A phenylalanine sits beside a tyrosine in a helix of an MGMT family protein from Thermoprotei. Together with nearby strand and loop residues, it forms the target site for a nanobody. All structures and effects on binding described here are computed, and none has been tested by experiment.

Target sequence: MAEIIYALVQLIPLGFVTTYGEIAKVLGLSPRYVGKVLSTNRKPIVIPCHRVIMSNRDIGSYTINERKSRYFKRRLLELENVKFTSKGKVSKECIIKLFDVFGG

Starting nanobody: QVQLAETGGGLVQPGGARTLSCAASESLSSFLIMGWYRQAPGKPRELVAEIFFDGKTDYGDSLKGRFTISRDNAANTVNLQMNNLAPEDTALYYCNALAIRGYQFVDYWGQGTQVTVSS

This is the structural model for those sequences.
Amino acid sequence: MAEIIYALVQLIPLGFVTTYGEIAKVLGLSPRYVGKVLSTNRKPIVIPCHRVIMSNRDIGSYTINERKSRYFKRRLLELENVKFTSKGKVSKECIIKLFDVFGG
Amino acid sequence: QVQLAETGGGLVQPGGARTLSCAASESLSSFLIMGWYRQAPGKPRELVAEIFFDGKTDYGDSLKGRFTISRDNAANTVNLQMNNLAPEDTALYYCNALAIRGYQFVDYWGQGTQVTVSS
């Protein structure tokens, strides 16, 4: 199950994000379980879990070697040209609805 | 293997200043984040300052303004300027670098340099 979640995350293109809820909806899982699986990602360069955010468009937590860094997650997304609103939320135009692409 | 060597520690009087330097065995461009942590006896290691690959900086709580991190690409060093030092700043100061190796984020640590502020 974890590897299917990881495979789906690898399909998120540069400059875009999706939500834990969208991944969960595609796979028939809970968003909490998706978040738990993604937090154990040991290959963050290949599996871009920083491109998965909360449904309220908050970027959430990002852990690197036991170090939590919302700041680093934001910096990675900015370098990928993901846009943020003045309130620090990801712009809706950068969010992919995975169920619309892979639904069924 | 990445090696980090800290210099600049020692004894300092209250209100004094000190610059710590960390020399890296690889070009600084190899690292996503470089920084300084400190650990006093019996306490957890805590972030002092870090500098990101794009030059952006971050500091531990209440240290901004007194402490300044910078990097010198020509000297291949990351420096910590510490001003208005107080006894609570007494600690072993560690240089840290975060790099990508293969498909992982890898931390490297120096041996540490002691800063002691007399009471």

Residues are numbered sequentially along each chain, without an antibody numbering scheme. Every mutation is in the nanobody, and each step is made on and compared with the incumbent, the best design so far. The starting design cannot be placed reliably on the target, so its contacts are unknown.

## Step 1

What happens when CDR3 takes three mutations: leucine 98 to methionine, phenylalanine 105 to leucine and aspartate 107 to glutamate?

The variant is predicted to bind more weakly and is dropped. Charge is preserved while an aromatic ring is lost and two side chains become more flexible. With neither design reliably placed, no contact explains the result.

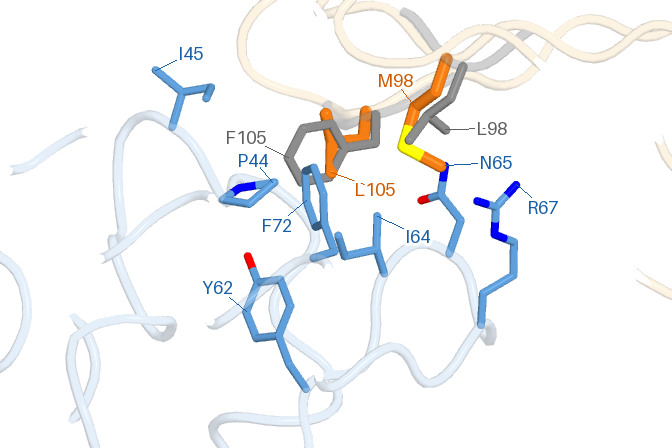
Phenylalanine 105 to leucine and leucine 98 to methionine are shown with target Ile45, Ile64 and Phe72, with old side chains gray, new ones orange and target residues blue. Each close-up shows one of several predicted models, with close polar atoms joined by dashes; the description keeps to bonds found in a majority of the models.

## Step 2

How does the nanobody respond to phenylalanine 53 to serine in CDR2, together with aspartate 107 to glycine in CDR3? Neither old residue has a known partner.

Predicted binding is reduced, and the incumbent stays. Losing either the hydrophobic ring or the negative charge could be responsible, but the pose remains uncertain.

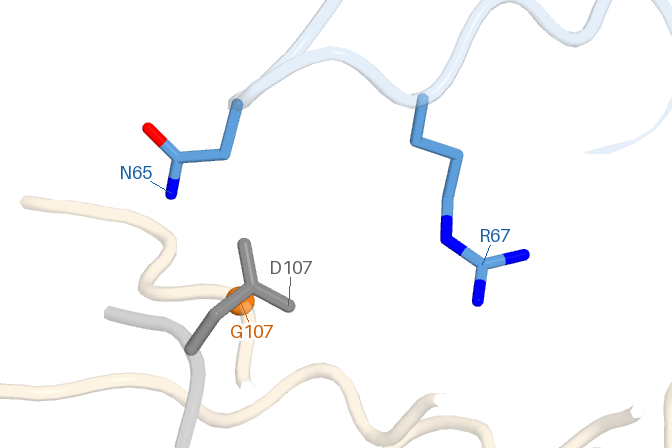
Aspartate 107 to glycine is shown with target Asn65 and Arg67.

## Step 3

What is the effect of phenylalanine 52 to tyrosine, at a CDR2 position whose contacts are undefined?

Predicted binding is essentially unchanged, so the mutation is not kept. Tyrosine retains the ring and adds only a hydroxyl, which may be why little changes. The placement is still unclear.

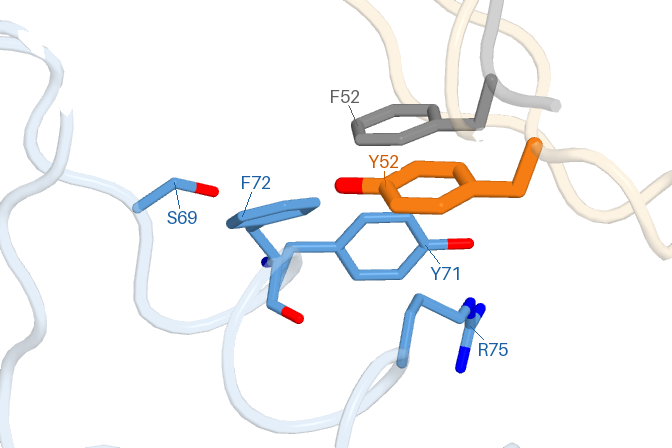
Phenylalanine 52 to tyrosine is shown with target Tyr71, Phe72 and Arg75.

## Step 4

Does lysine 56 to tryptophan, also in CDR2, alter the prediction?

The variant is expected to bind about as well as the incumbent, which remains in place. Exchanging a flexible positive side chain for a large ring is chemically drastic, yet it yields no dependable pose.

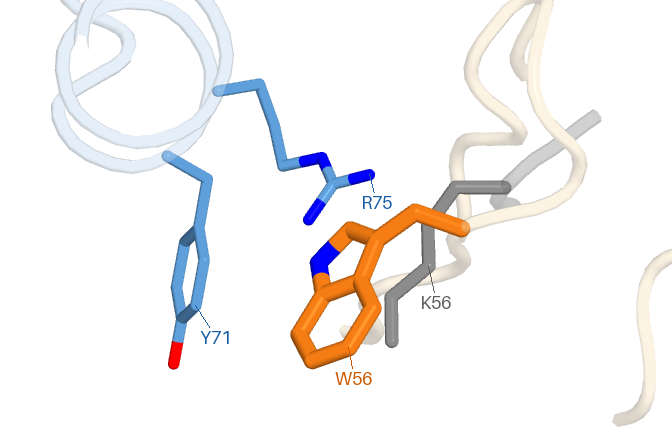
Lysine 56 to tryptophan is shown with target Tyr71 and Arg75.

## Step 5

What follows from leucine 98 to phenylalanine and aspartate 107 to leucine, two CDR3 residues without established contacts?

This design is expected to be a weaker binder and is set aside. The loop gains hydrophobic bulk and loses a charge, but the unsettled model cannot show which matters.

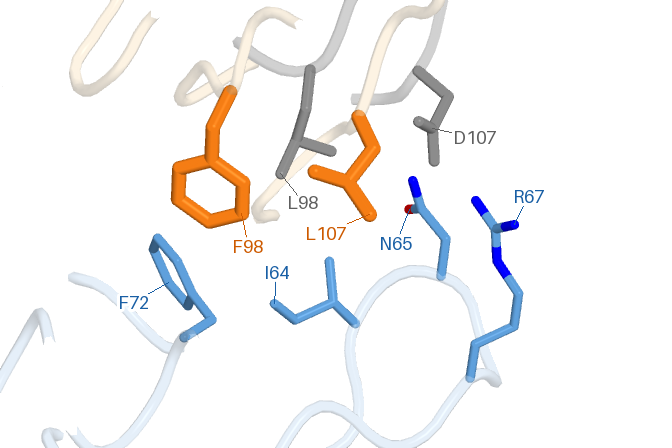
Leucine 98 to phenylalanine and aspartate 107 to leucine are shown with target Ile64, Asn65, Arg67 and Phe72.

## Step 6

How does the design fare with one mutation in each CDR: isoleucine 33 to asparagine, aspartate 54 to arginine and glutamine 104 to phenylalanine?

It is predicted to bind more weakly, leaving the incumbent standing. Reversing the charge at 54 might be unfavorable at a site rich in arginine. That is only a guess, given three simultaneous mutations and no trustworthy contacts.

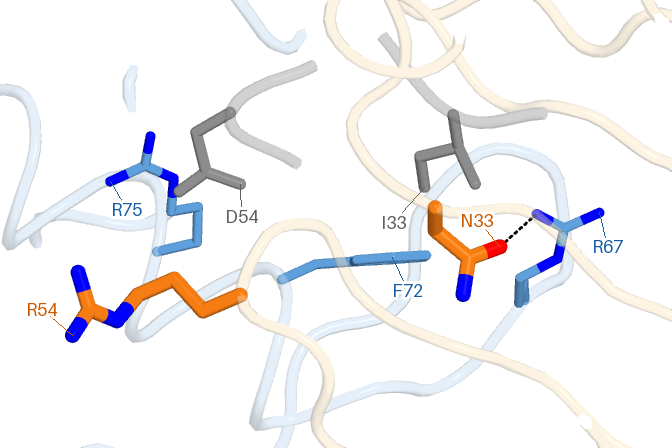
Isoleucine 33 to asparagine and aspartate 54 to arginine are shown with target Arg67, Phe72 and Arg75.

## Step 7

What comes of pairing aspartate 54 to asparagine in CDR2 with leucine 98 to tyrosine in CDR3?

Predicted binding is reduced, and neither mutation is carried forward. One removes a charge and the other adds a ring, and the uncertain pose does not separate their effects.

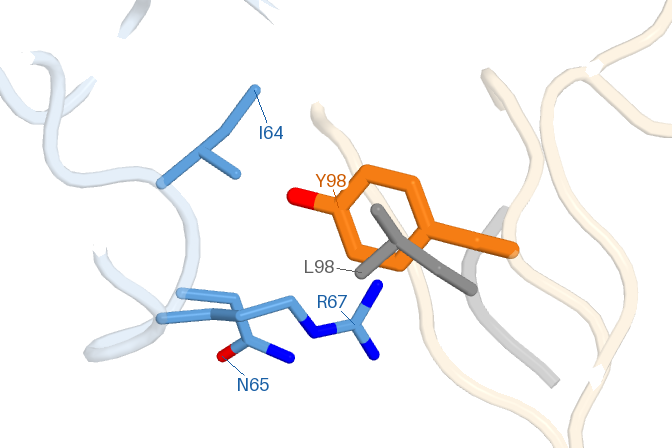
Leucine 98 to tyrosine is shown with target Ile64, Asn65 and Arg67.

## Step 8

What do leucine 32 to glutamate in CDR1 and lysine 56 to glutamine in CDR2 do? Neither old side chain can be assigned a partner.

The result is expected to be a weaker binder and is discarded. Both mutations make the nanobody more negative, and one removes a hydrophobic side chain, but no reliable interface reveals the cause.

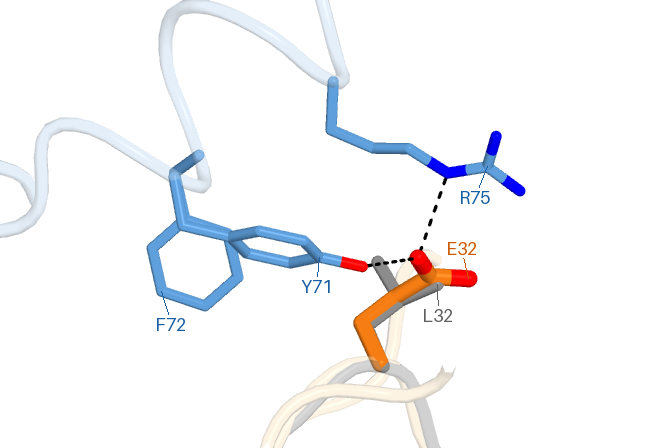
Leucine 32 to glutamate is shown with target Tyr71, Phe72 and Arg75, with the old binder laid onto the new pose.

## Step 9

How does leucine 32 to glycine in CDR1 combine with leucine 98 to glutamine in CDR3?

The pair is predicted to bind more weakly, so both leucines stay. Losing two hydrophobic side chains could cost packing, although the model is too uncertain to say where.

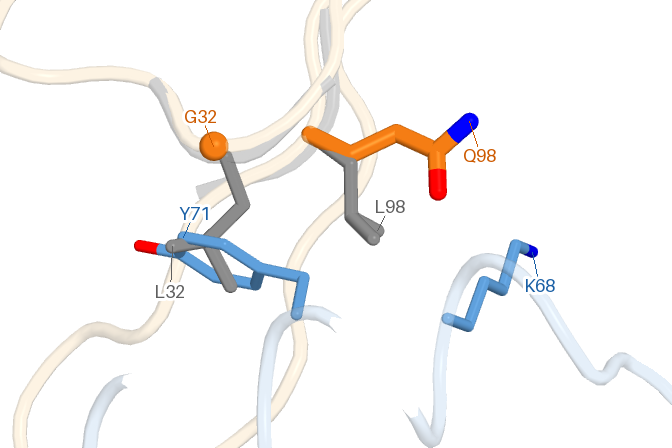
Leucine 98 to glutamine and leucine 32 to glycine are shown with target Lys68 and Tyr71, with the old binder laid onto the new pose.

## Step 10

What does leucine 98 to tyrosine do on its own?

Predicted binding is reduced, and the incumbent holds. The loss belongs to this one mutation, which could also account for step 7. A broad, rigid ring may fit poorly here, though there are no dependable contacts to confirm it.

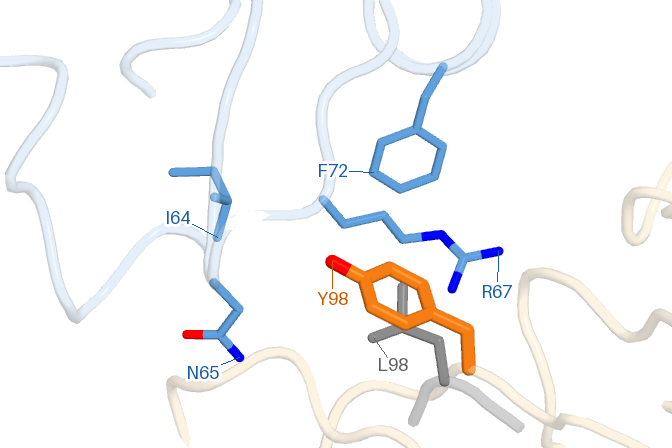
Leucine 98 to tyrosine is shown with target Ile64, Asn65, Arg67 and Phe72.

## Step 11

What is the effect of leucine 98 to valine and phenylalanine 105 to valine, both in CDR3?

The variant is expected to be a weaker binder and is not kept. Valine is hydrophobic but short, so reach or shape may matter at one of these positions. The pose is again unresolved.

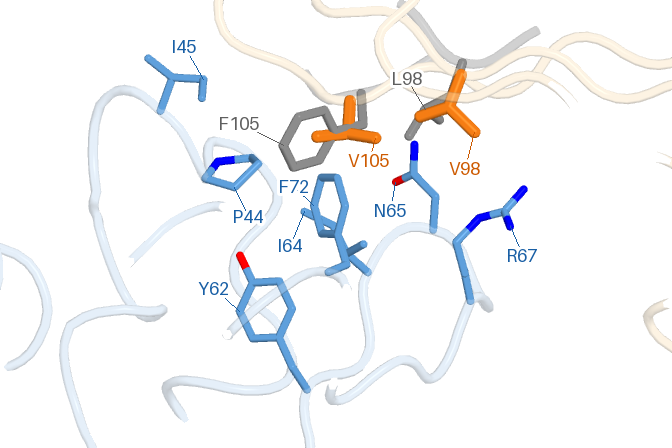
Phenylalanine 105 to valine and leucine 98 to valine are shown with target Pro44, Ile45, Ile64 and Phe72.

## Step 12

How does the nanobody take leucine 32 to isoleucine in CDR1, with glycine 102 to arginine and phenylalanine 105 to tyrosine in CDR3?

Predicted binding is about the same, and the incumbent is retained. Position 32 stays hydrophobic and 105 stays aromatic, which may explain the tolerance. Opposing effects could also cancel, and the placement remains doubtful.

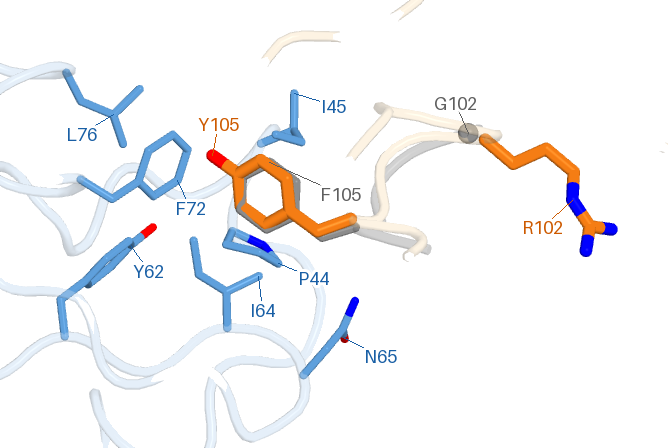
Phenylalanine 105 to tyrosine and glycine 102 to arginine are shown with target Pro44, Ile45, Asn65 and Phe72.

## Step 13

What happens with leucine 32 to aspartate alone, in CDR1?

The design is predicted to bind more weakly and is dropped. It has no reliable pose, but a pattern appears: aspartate, glutamate and glycine at 32 all accompany predicted losses, while isoleucine does not. The position probably prefers a hydrophobic side chain.

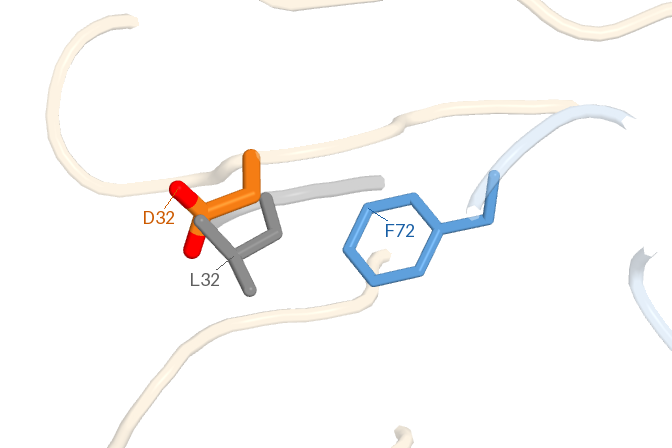
Leucine 32 to aspartate is shown with target Phe72.

## Step 14

Where does leucine 98 to tyrosine lead when combined with aspartate 107 to glutamate in the same loop?

Predicted binding is reduced, so the incumbent continues. The tyrosine has this effect alone, and with no settled contacts, little can be learned about the glutamate.

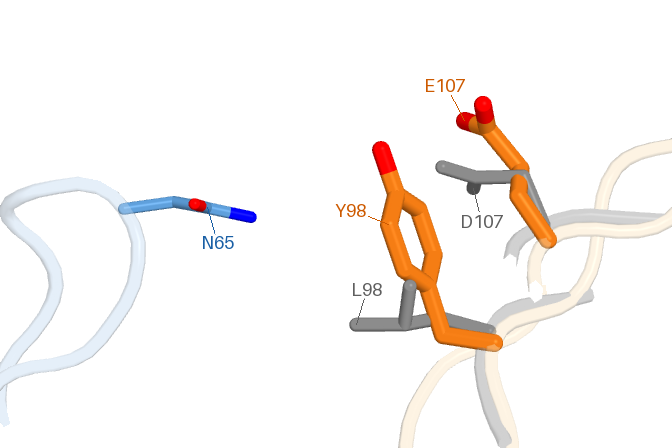
Leucine 98 to tyrosine and aspartate 107 to glutamate are shown with target Asn65, with the old binder laid onto the new pose.

## Step 15

What results from glutamine 104 to leucine and aspartate 107 to tyrosine, two polar CDR3 residues without known partners?

This variant is expected to be a weaker binder and is set aside, its pose still uncertain. Every replacement of nanobody Asp107 so far accompanies a predicted loss. That suggests the aspartate is useful, although it is never mutated alone.

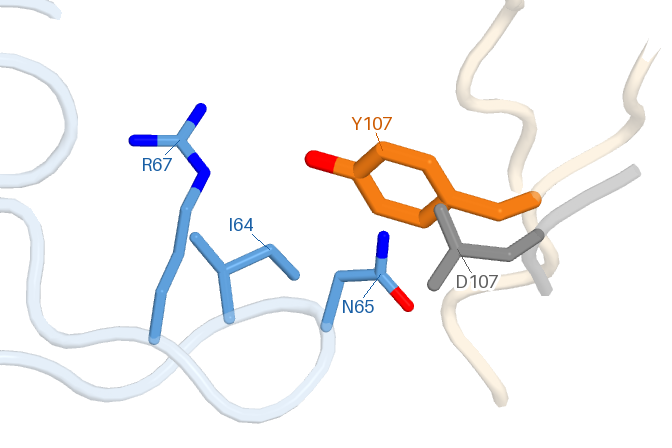
Aspartate 107 to tyrosine is shown with target Ile64, Asn65 and Arg67.

## Step 16

What does aspartate 58 to asparagine do, at a CDR2 position whose contacts are undefined?

The design is predicted to bind far more tightly and becomes the incumbent. The nanobody now has a credible pose, with its Asn58 resting against Tyr71 in the target's helix.

Asparagine is nearly the same size as aspartate but uncharged. A carboxylate is costly to strip of water, so a neutral amide may sit more comfortably against the aromatic ring. The gain belongs to this single mutation, though one contact does not fully explain its size.

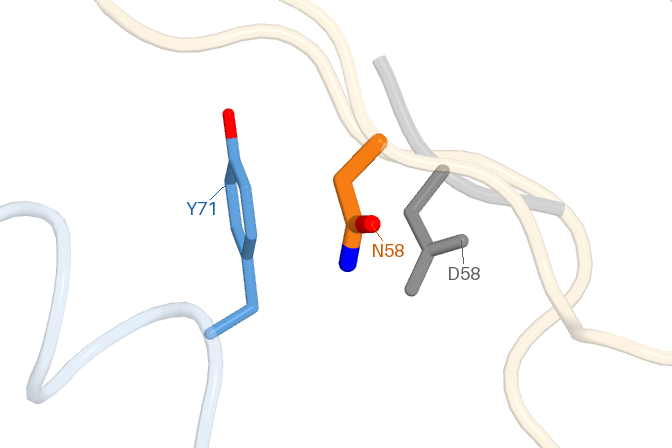
Aspartate 58 to asparagine is shown with target Tyr71.

## Step 17

How does the incumbent respond to threonine 57 to serine in CDR2 and phenylalanine 105 to tyrosine in CDR3? Thr57 has a hydrogen bond to target Tyr71 through its backbone. Phe105 lies against target Pro44, Ile45 and Phe72, and its backbone bonds to target Asn65.

Predicted binding is improved, and both mutations are carried forward. Ser57 loses the hydrogen bond and only grazes Tyr71, while Tyr105 keeps the phenylalanine's contacts. These changes do not account for the gain, and neither mutation can be credited alone. An aromatic ring at 105 does seem suited to bridging the target's hydrophobic loop residues and its helix.

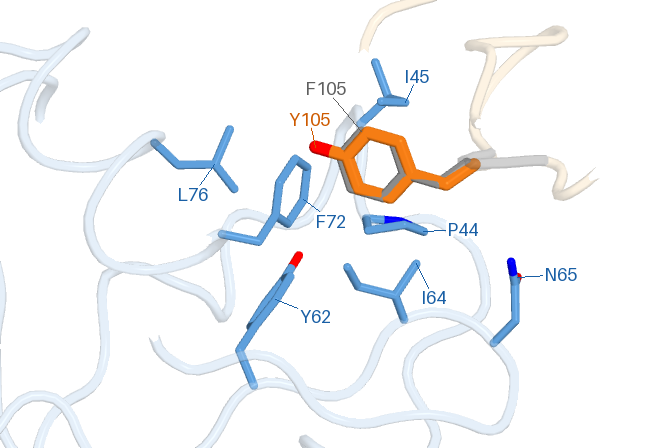
Phenylalanine 105 to tyrosine is shown with target Pro44, Ile45, Asn65 and Phe72.

## Step 18

What follows from phenylalanine 52 to tyrosine in CDR2, with leucine 98 to arginine and tyrosine 103 to threonine in CDR3? Phe52 touches target Tyr71, Phe72 and Arg75, and Leu98 touches target Ile64 and Phe72. Tyr103 rests on target Lys43 and Val46 and forms a backbone-to-backbone hydrogen bond with target Ile45.

The variant is expected to be a stronger binder and takes over as the incumbent. Tyr52 and Thr103 preserve their predecessors' contacts. Arg98 retains the packing and adds a hydrogen bond to the backbone of target Ile64, although it brings a positive charge close to target Arg67. Elsewhere, nanobody Asn96 gains a hydrogen bond to Arg67, and framework Trp109 settles against the same residue.

Arginine may suit 98 because its long stem can pack while its tip donates a hydrogen bond, a combination that the earlier replacements may lack the reach or shape to achieve. Those are tried on a different incumbent, however, and this step does not isolate any of its three mutations.

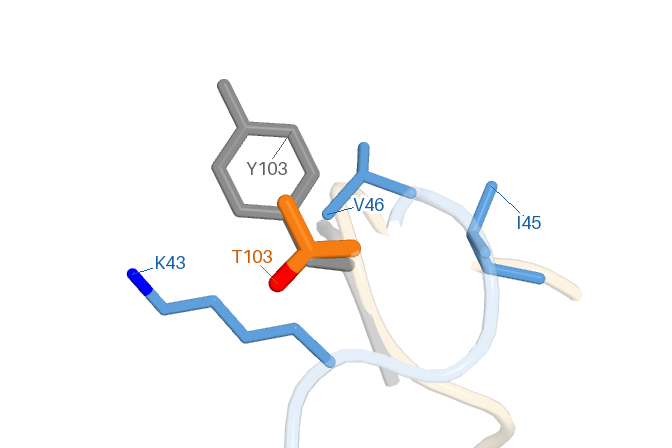
Tyrosine 103 to threonine is shown with target Lys43, Ile45 and Val46.

## The final design

The best design is the one from step 18, carrying Tyr52, Ser57, Asn58, Arg98, Thr103 and Tyr105. It has a confidently modeled interface and is predicted to bind far more tightly than the start.

Final nanobody: QVQLAETGGGLVQPGGARTLSCAASESLSSFLIMGWYRQAPGKPRELVAEIYFDGKSNYGDSLKGRFTISRDNAANTVNLQMNNLAPEDTALYYCNARAIRGTQYVDYWGQGTQVTVSS

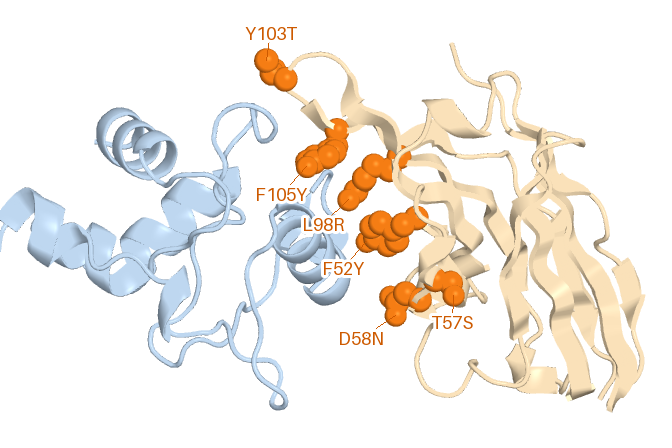
The whole final complex is shown with the target pale blue, the nanobody pale orange and the side chains that differ from the start as orange spheres.

## What the target wants

The predictions favor nonpolar cover for target Phe72, supplied by nanobody Leu32, Ile33, Tyr52, Tyr105 and the stem of Arg98. Along the same helix, they favor a neutral amide at nanobody position 58 against Tyr71, the clearest single gain. Target Arg75 forms a salt bridge with nanobody Asp54 and packs against Tyr52 and Lys56, while target Leu79 meets nanobody Phe53.

Target Arg67 anchors the polar side. In the model it receives a salt bridge from nanobody Asp107, hydrogen bonds from Asn96 and framework Tyr37, and packing from Tyr37 and Trp109. Asp107 also bonds to target Asn65. Nearby, nanobody position 98 appears to suit a long side chain that can both lie on target Ile64 and bond to its backbone.

The target loop from Arg42 to Val46 offers hydrophobic surface to nanobody Ile100, Thr103 and Tyr105, and backbone hydrogen bonds to Thr103 and Gln104. A large ring seems unnecessary at 103.

The predictions argue against aspartate at nanobody positions 32 and 58, and against tyrosine at 98. More tentatively, because the evidence comes from combined mutations in uncertain poses, they favor keeping aspartate at 54 and 107 and an aromatic ring at 105.